# A nanobody against a Dactylosporangium fulvum monooxygenase

The target is an antibiotic biosynthesis monooxygenase from Dactylosporangium fulvum, possibly just one domain of the protein, and the binder is a nanobody.

Target sequence: MNSGEGGTVPSHTVRVIVYLRAAAGGAAALREAYRATDWAGGKVPGMLGCELLRDAEREDGYCVLSEWETLDAFRAWQLGPEHTARPSALRPFQDRRVAPHYRVFEPDPGD

Starting design: EVQLVESGGGLVQAGGSLRLSCVASGIILEEHLIAWYRQPPGNERDWVATIYLGWTKYADSVKGRFTVSRDNAKNTLYLQMNSLEPEDTATYYCWDNENDIWGQGTLVTVSS

Folding the sequences together gives this model.
Amino acid sequence: MNSGEGGTVPSHTVRVIVYLRAAAGGAAALREAYRATDWAGGKVPGMLGCELLRDAEREDGYCVLSEWETLDAFRAWQLGPEHTARPSALRPFQDRRVAPHYRVFEPDPGD
Amino acid sequence: EVQLVESGGGLVQAGGSLRLSCVASGIILEEHLIAWYRQPPGNERDWVATIYLGWTKYADSVKGRFTVSRDNAKNTLYLQMNSLEPEDTATYYCWDNENDIWGQGTLVTVSS
């Protein structure tokens, strides 16, 4: 269904979910690693927001949820020197039970 | 075990071309963010180019002259370097971001 009422233009924003896991006693270290990333400061060009989330049902589960203006903005950062020049502080916490350890989503346009 | 092996370096005259290869084992290159870096003699490693899935990005200093590509069937990454200049002289490395694994490097020397 296409509705012109309300006057909104479909968003091209994307959401990136990075799946993480804290080893026993590791939650403080994971939080510190998150704050060491460029994501935590919200100063990455094209990033609209970034948040560390805890799995409400699984005690060791975490993720980083970020939102980007466009897929191109995310890829420009991901492939660029700022990402590749600093090993991710979060790499030790990647949830290896999930492959790939991150996913990129965009709004479903519907029909 | 994850390994990356670079090859194809050598001595070339300014204005010339070389193609470097990075052969991977233990990973499927297409699924990983892989980058080329170079280390000029006596200097730090500098980022050159990145490839991931269908996306590529280049350092400004090599844009238009270098092209990265991947042959998924051979699990091999290539760096085509054209219009080489003496400042391109460096040891070139490929790097797997996910595993933080570097190859051994291949030396490129560009003579004036």

Numbering is sequential along each chain and follows no antibody scheme. All structures and binding changes here are computed, and none has been confirmed by measurement.

The starting design sits along a stretch of target helices and loops, roughly L71 to R91. In CDR2, W55 lies against the target's L71, D72, R75 and L79, while Y52 contacts R75, Q78 and L79 and hydrogen-bonds to Y102. Binder T50 and K57 hydrogen-bond to the target backbone at L79 and A76, respectively.

From the framework, W47 covers the target's G80 and P81, and Y37 hydrogen-bonds to T84 and the A85 backbone. L33 in CDR1 leans on target Q78. In CDR3, W95 rests on target T84, and the backbone of N97 and E98 hydrogen-bonds to R91.

Each variant is built on the baseline, the best design up to that point.

## 1. W95->G

Relative to the baseline, W95->G is predicted to weaken the interaction. The CDR3 tryptophan rests on target T84, and with glycine there the binder has no reliable pose. Losing the whole side chain probably leaves a gap and loosens the base of the loop. W95 stays.

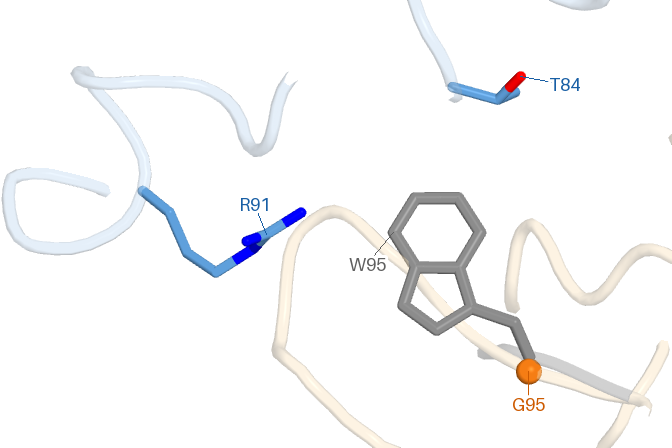
W95->G overlaid on the earlier pose near T84 and R91, with the old side chain gray, the new one orange and target residues blue. In every panel, a dashed line is a polar contact in that particular model; the discussion ignores those that don't recur across predictions.

## 2. W95->Y + N99->D

Carrying W95->Y + N99->D, the nanobody is predicted to bind more strongly. Both sit in CDR3. Y95 trades tryptophan's packing on target T84 for glancing contact with T84, R86 and P87. Position 99, previously without a stable contact, now brushes target R91, while binder Y52 slips off L79. A negative charge near that arginine could help, as could the smaller ring, but their shares cannot be separated. Both substitutions enter the baseline.

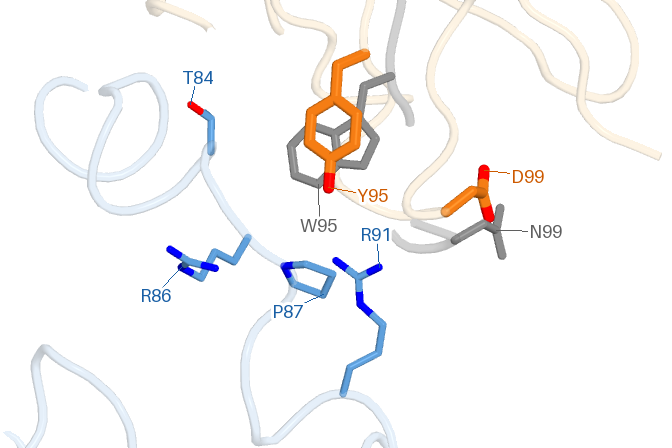
W95->Y + N99->D with target T84, R86, P87 and R91.

## 3. L33->E + W55->Y

The L33->E + W55->Y form is expected to grip the target far less tightly. In the baseline, L33 lies against target Q78 and T84, and W55 covers L71, R75 and L79. The variant has no dependable placement. Burying a carboxylate where leucine sat could be costly, though the smaller CDR2 ring might also contribute. Neither is kept.

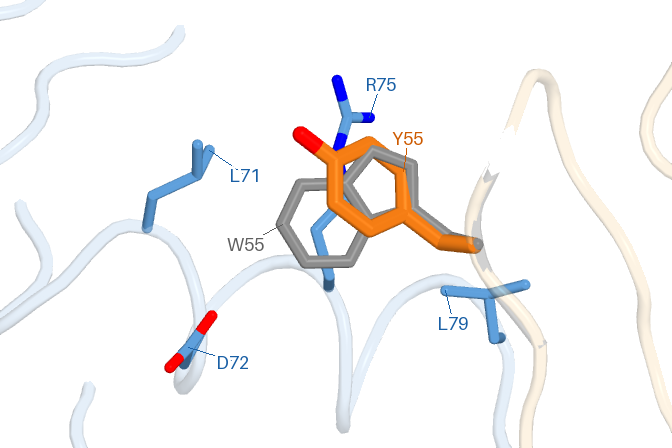
W55->Y overlaid on the earlier pose beside target L71, D72, R75 and L79.

## 4. Y52->S + D100->L

My read of the prediction for Y52->S + D100->L is a large loss in affinity. Y52 contacts target Q78 and hydrogen-bonds to Y102, and D100 in CDR3 rests on P87. No convincing pose survives. Serine may leave too little nonpolar surface in CDR2, and leucine removes a charge facing an arginine-rich region. Either could be responsible, and both are dropped.

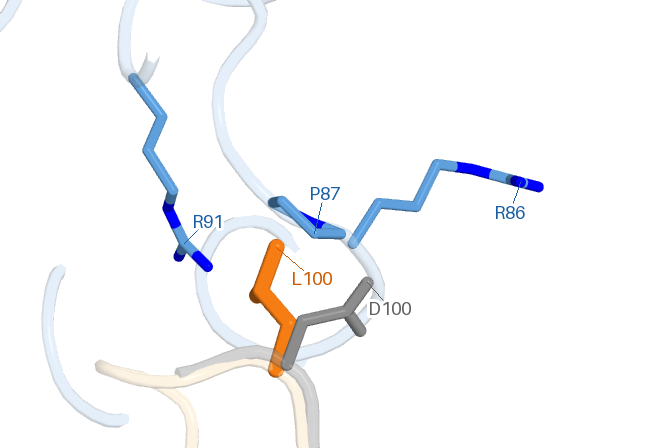
D100->L overlaid on the earlier pose near target R86, P87 and R91.

## 5. A35->G + N97->F

A35->G + N97->F weakens the modelled interaction. A35 only grazes target T84, and glycine loses even that. F97 lies against target H83 and T84 and keeps its main-chain bond to R91, but cannot make asparagine's hydrogen bonds to the H83 and T84 backbone. Binder Y37 also loses its bond to A85, and Y52 leaves Q78. Unsatisfied backbone groups are a plausible cost, although the glycine may matter too. The baseline stands.

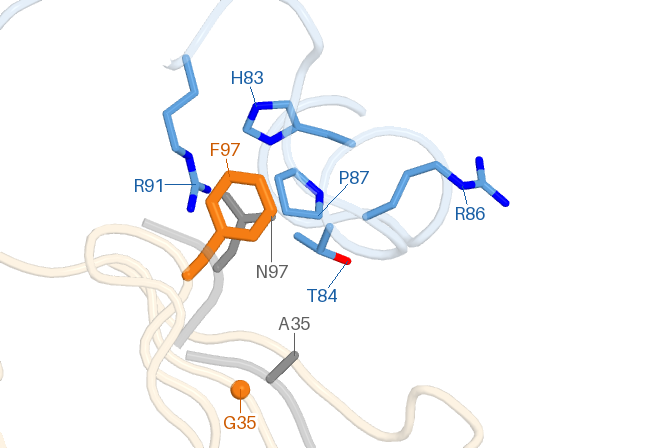
A35->G + N97->F with target H83, T84, R86, P87 and R91.

## 6. D100->P

With D100->P, the binder is predicted to be about as strong as the baseline. Proline rests on target P87 just as aspartate does, so this contact apparently does not need a negative charge. With nothing gained, D100 stays.

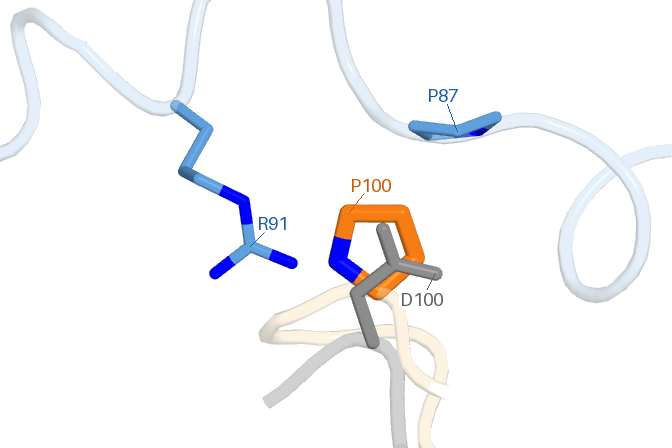
D100->P beside target P87 and R91.

## 7. N97->R

The N97->R form is computed to hold the target more tightly. Asparagine bonds to the backbone of target H83 and T84. Arginine bonds to the backbone of H83 and R86 and to the H83 side chain, and lies along H83, T84, R86 and P87. Binder T50 also gains contact with T84, while the bonds from position 97 to R91 and from Y37 to A85 disappear.

Arginine probably suits this spot because its long stem can pack while its tip donates hydrogen bonds to exposed carbonyls. R97 joins the baseline.

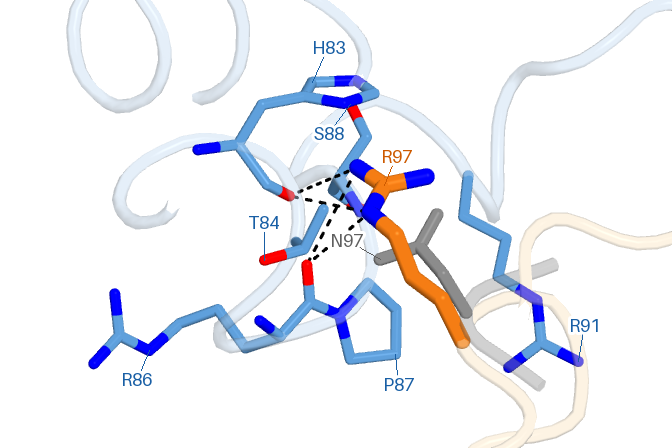
N97->R among target H83, T84, R86, P87, S88 and R91.

## 8. Y52->V + W55->Y

I read Y52->V + W55->Y as a predicted gain in affinity. Valine gives up tyrosine's contacts with target Q78 and Y102, hydrogen bond included, and settles against L79. Y55 contacts target R75 and L79 as tryptophan does in the baseline, and binder R97 now reaches S88.

The smaller pair may fit more snugly around the leucine, though neither can be credited alone. Tyrosine at 55 is evidently acceptable here, which shifts suspicion for variant 3 toward E33. Both substitutions are carried forward.

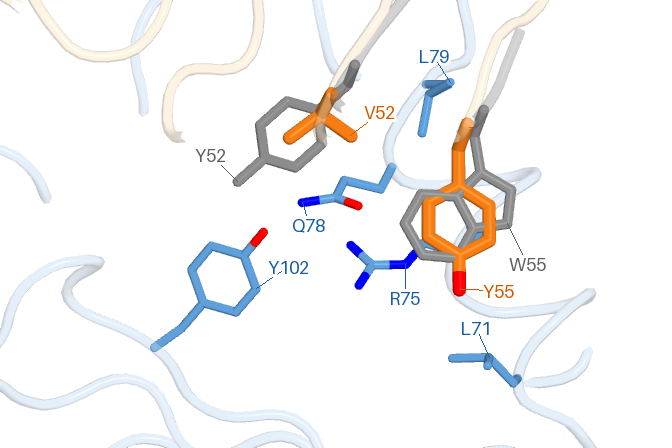
Y52->V + W55->Y with target L71, R75, Q78, L79 and Y102.

## 9. I51->P

Against the baseline, I51->P is predicted to weaken binding sharply. I51 only skims target L79, yet the variant has no reliable pose. So light a contact hardly explains that. More likely, proline distorts the backbone that positions the binder's T50 and V52. I51 is retained.

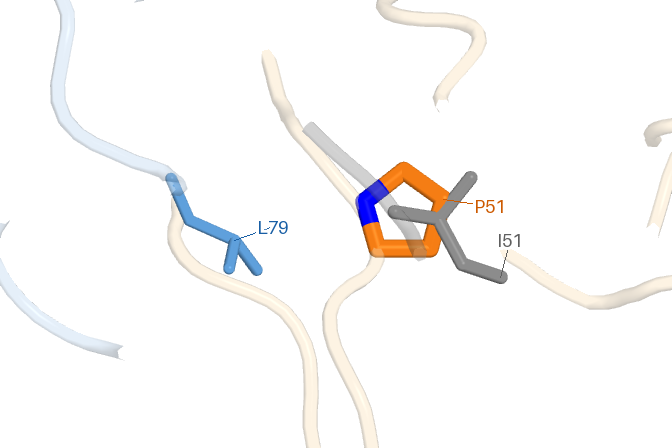
I51->P overlaid on the earlier pose near target L79.

## 10. L33->H

Carrying L33->H, the binder is expected to be much the same in strength. Histidine keeps leucine's packing on target Q78 and T84 and adds a hydrogen bond to T84. Binder T50 switches from packing to hydrogen bonding with T84, Y37 does the reverse, and V52 picks up Q78. The rearrangement seems to balance out, and L33 stays.

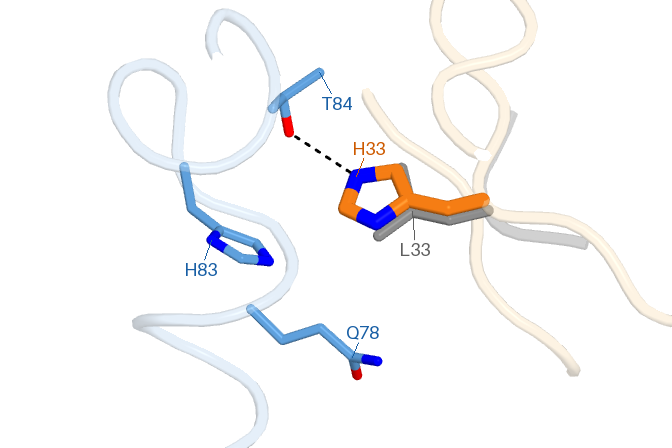
L33->H with target Q78, H83 and T84.

## 11. T50->D + D100->M

The T50->D + D100->M form has a far weaker predicted grip. T50 bonds to the target's L79 backbone and fits against L79 and T84, while D100 rests on P87. The variant cannot be placed with confidence. Since position 100 tolerates proline, I suspect the aspartate, which puts a charge in a close-packed spot, but methionine is not cleared. Both are discarded.

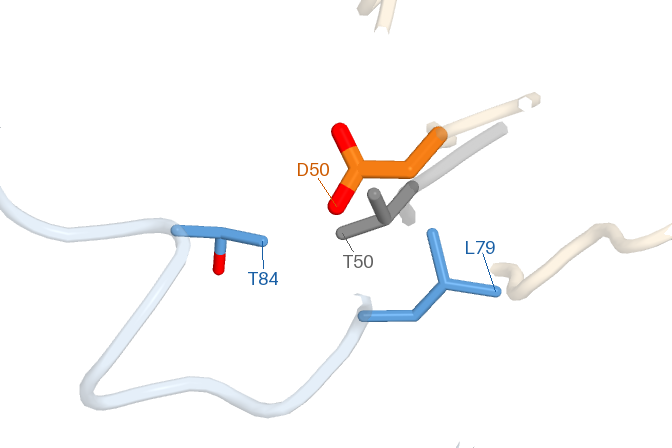
T50->D beside target L79 and T84.

## 12. Y95->N

For Y95->N, I read a large predicted loss in affinity. Tyrosine lightly touches target T84, R86 and P87, whereas asparagine makes no lasting contact. Binder L33 loses T84, and R97 loses its bond to the H83 side chain. D100 leaves P87 for a salt bridge with target R91, and E98 meets H101, without making up the difference. As glycine also fares poorly, a large ring at 95 probably braces its neighbours. Y95 stays.

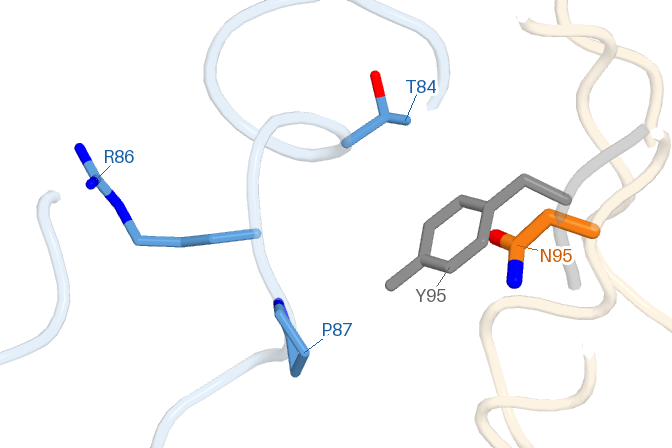
Y95->N near target T84, R86 and P87.

## 13. K57->E + Y95->H

Relative to the baseline, K57->E + Y95->H makes the computed interaction much weaker. Glutamate keeps lysine's contact with target L79 but loses G80 and the hydrogen bond to the A76 backbone, where a carboxylate cannot donate to a carbonyl. H95 still brushes target T84 but no longer R86 or P87. Both changes could hurt, and neither is kept.

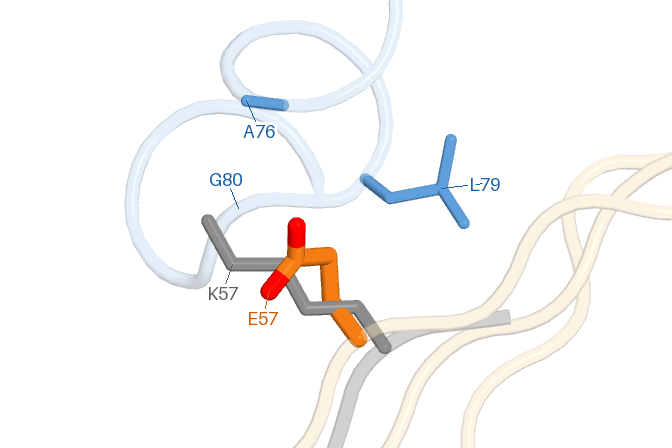
K57->E with target A76, L79 and G80.

## 14. E31->R + T56->G

With E31->R + T56->G, the nanobody is predicted to be a far weaker binder, and its pose is uncertain. E31 in CDR1 has no stable target contact, and T56 in CDR2 only grazes target L79, so the contacts do not explain the result. The charge reversal or a more flexible CDR2 might be involved. The baseline is unchanged.

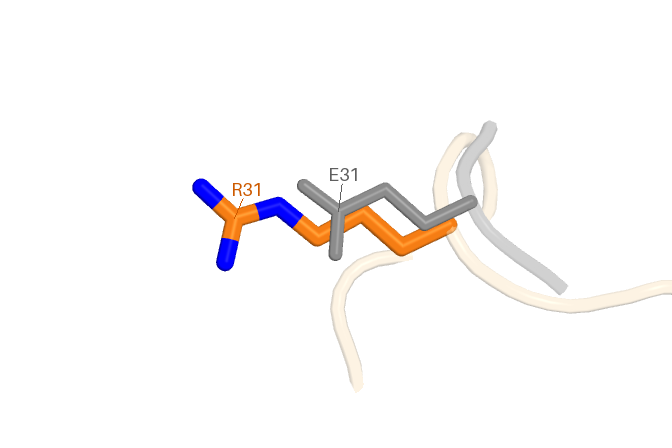
E31->R overlaid on the earlier pose, with no target residue close enough to draw.

## 15. L33->Q + R97->T

The L33->Q + R97->T form is expected to hold on far less tightly, and it finds no convincing pose. Threonine is too short to reproduce arginine's reach across target H83 to S88, and glutamine replaces the leucine against Q78 and T84 with a flexible polar chain. Losing R97 could well suffice, but the pair does not isolate it. Both are rejected.

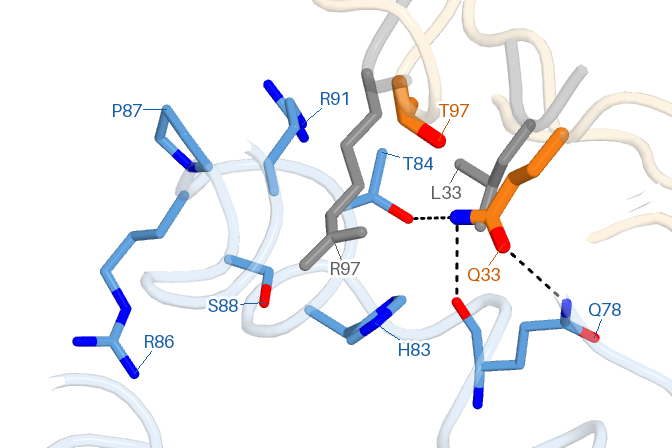
L33->Q + R97->T with target Q78, H83, T84, R86, P87, S88 and R91.

## 16. Y55->S + Y95->H

My read on Y55->S + Y95->H is a steep drop in predicted affinity. Serine still touches target R75 and gains a hydrogen bond to it, but uncovers L79. H95 again grazes only T84. Binder R97 loses P87, and Y37 gives up its hydrogen bonds to T84 as T50 gains one. Lost aromatic bulk is a likely cause, although H95 also appears in variant 13, so serine's share is unclear. Both tyrosines stay.

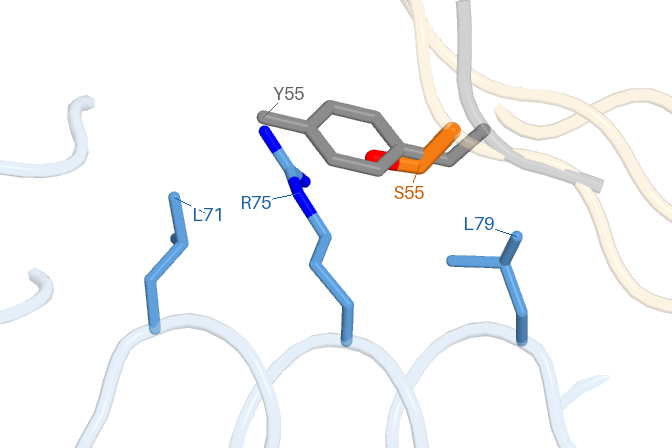
Y55->S beside target L71, R75 and L79.

## 17. I51->S + D100->E

I51->S + D100->E leaves the modelled interaction about as strong as the baseline's. S51 skims target L79 and E100 rests on P87, like their predecessors. Binder D99 gains a salt bridge with R91. At target T84, L33 loses contact, Y37 trades hydrogen bonds for packing, and T50 gains a bond. The tolerance of serine supports a backbone explanation for proline's effect at 51. Neither substitution is adopted.

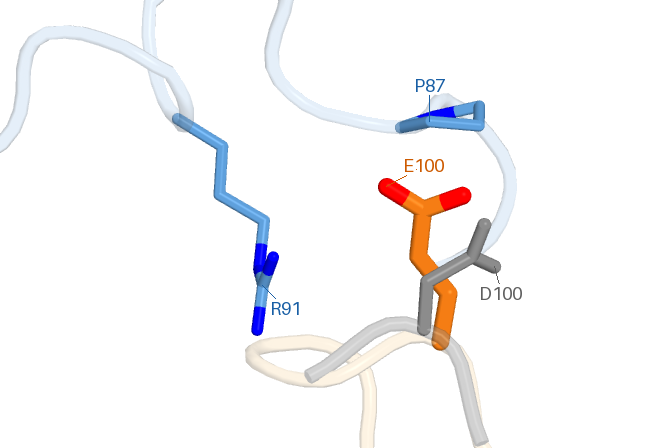
D100->E with target P87 and R91.

## 18. T50->W

Carrying T50->W, the binder is predicted to be much weaker. Tryptophan still contacts target L79 and T84 but loses threonine's hydrogen bond to the L79 backbone. Binder L33 comes off T84, and Y37 loses its bonds there, which suggests crowding by the large ring. A new hydrogen bond from E98 to target H101 and a salt bridge from D99 to target R96 do not compensate. T50 stays.

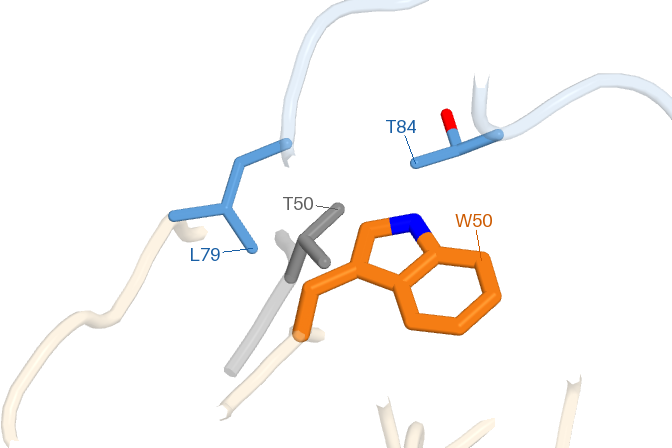
T50->W against target L79 and T84.

## 19. R97->E

The R97->E form is computed to grip far less tightly. Glutamate forms a salt bridge and a main-chain hydrogen bond with target R91, but abandons arginine's bonds to H83 and R86 and its packing from H83 to S88. Binder Y37 regains A85, D99 pairs with target R96, and D100 touches R91. Matching the target's positive charges is apparently worth less than engaging its backbone. R97 stays.

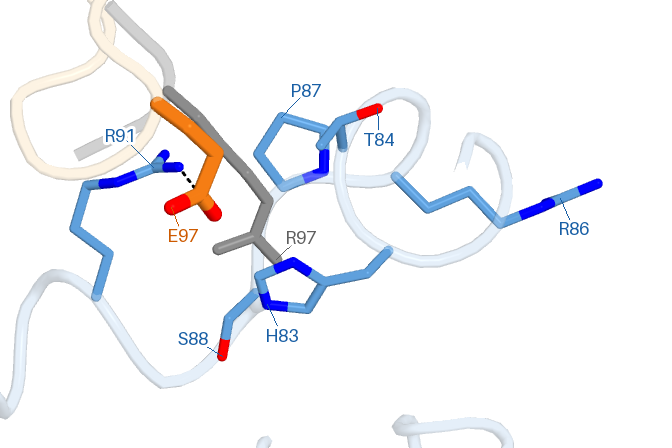
R97->E among target H83, T84, R86, P87, S88 and R91.

## The final design

The best design is variant 8, carrying Y52->V + W55->Y + W95->Y + N97->R + N99->D. It is predicted to bind far better than the start, with a confidently modelled interface.

Final sequence: EVQLVESGGGLVQAGGSLRLSCVASGIILEEHLIAWYRQPPGNERDWVATIVLGYTKYADSVKGRFTVSRDNAKNTLYLQMNSLEPEDTATYYCYDREDDIWGQGTLVTVSS

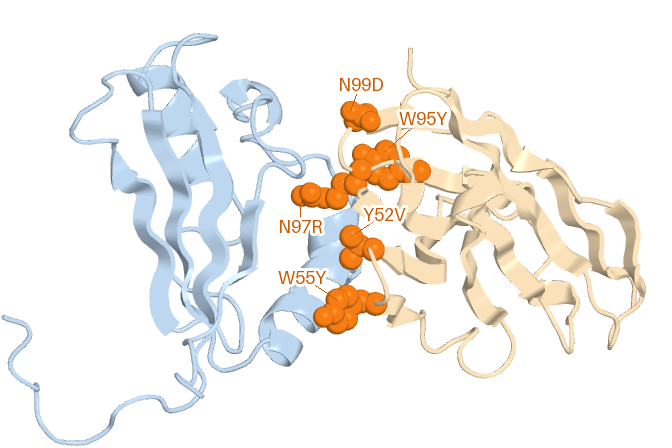
The whole final complex, with the target pale blue, the binder pale orange and side chains that differ from the start as orange spheres.

## What this target wants

The predictions favor a binder that covers the target's L79 and T84 and hydrogen-bonds to the nearby backbone. The clearest preference is arginine at binder position 97, long enough to pack along target H83 to S88 while donating hydrogen bonds. Position 95 appears to need a large aromatic ring such as tyrosine, despite its light contacts.

Around target L79, the favored set is a small hydroxyl-bearing T50, a compact nonpolar V52, an aromatic ring at 55 and the donor K57 reaching A76. The evidence for the last three comes from paired substitutions. Framework Y37 and W47, never varied, hold target T84 and P81. Position 33 accepts leucine or histidine, and position 100 accepts aspartate, glutamate or proline against target P87.

The predictions argue against bulk at 50, proline at 51, small residues at 95 and glutamate at 97. Less certainly, they disfavor acids at 33, 50 and 57. Salt bridges to the target's R91 or R96 bring no predicted net gain when they come at the expense of the fit around L79 and H83 to P87.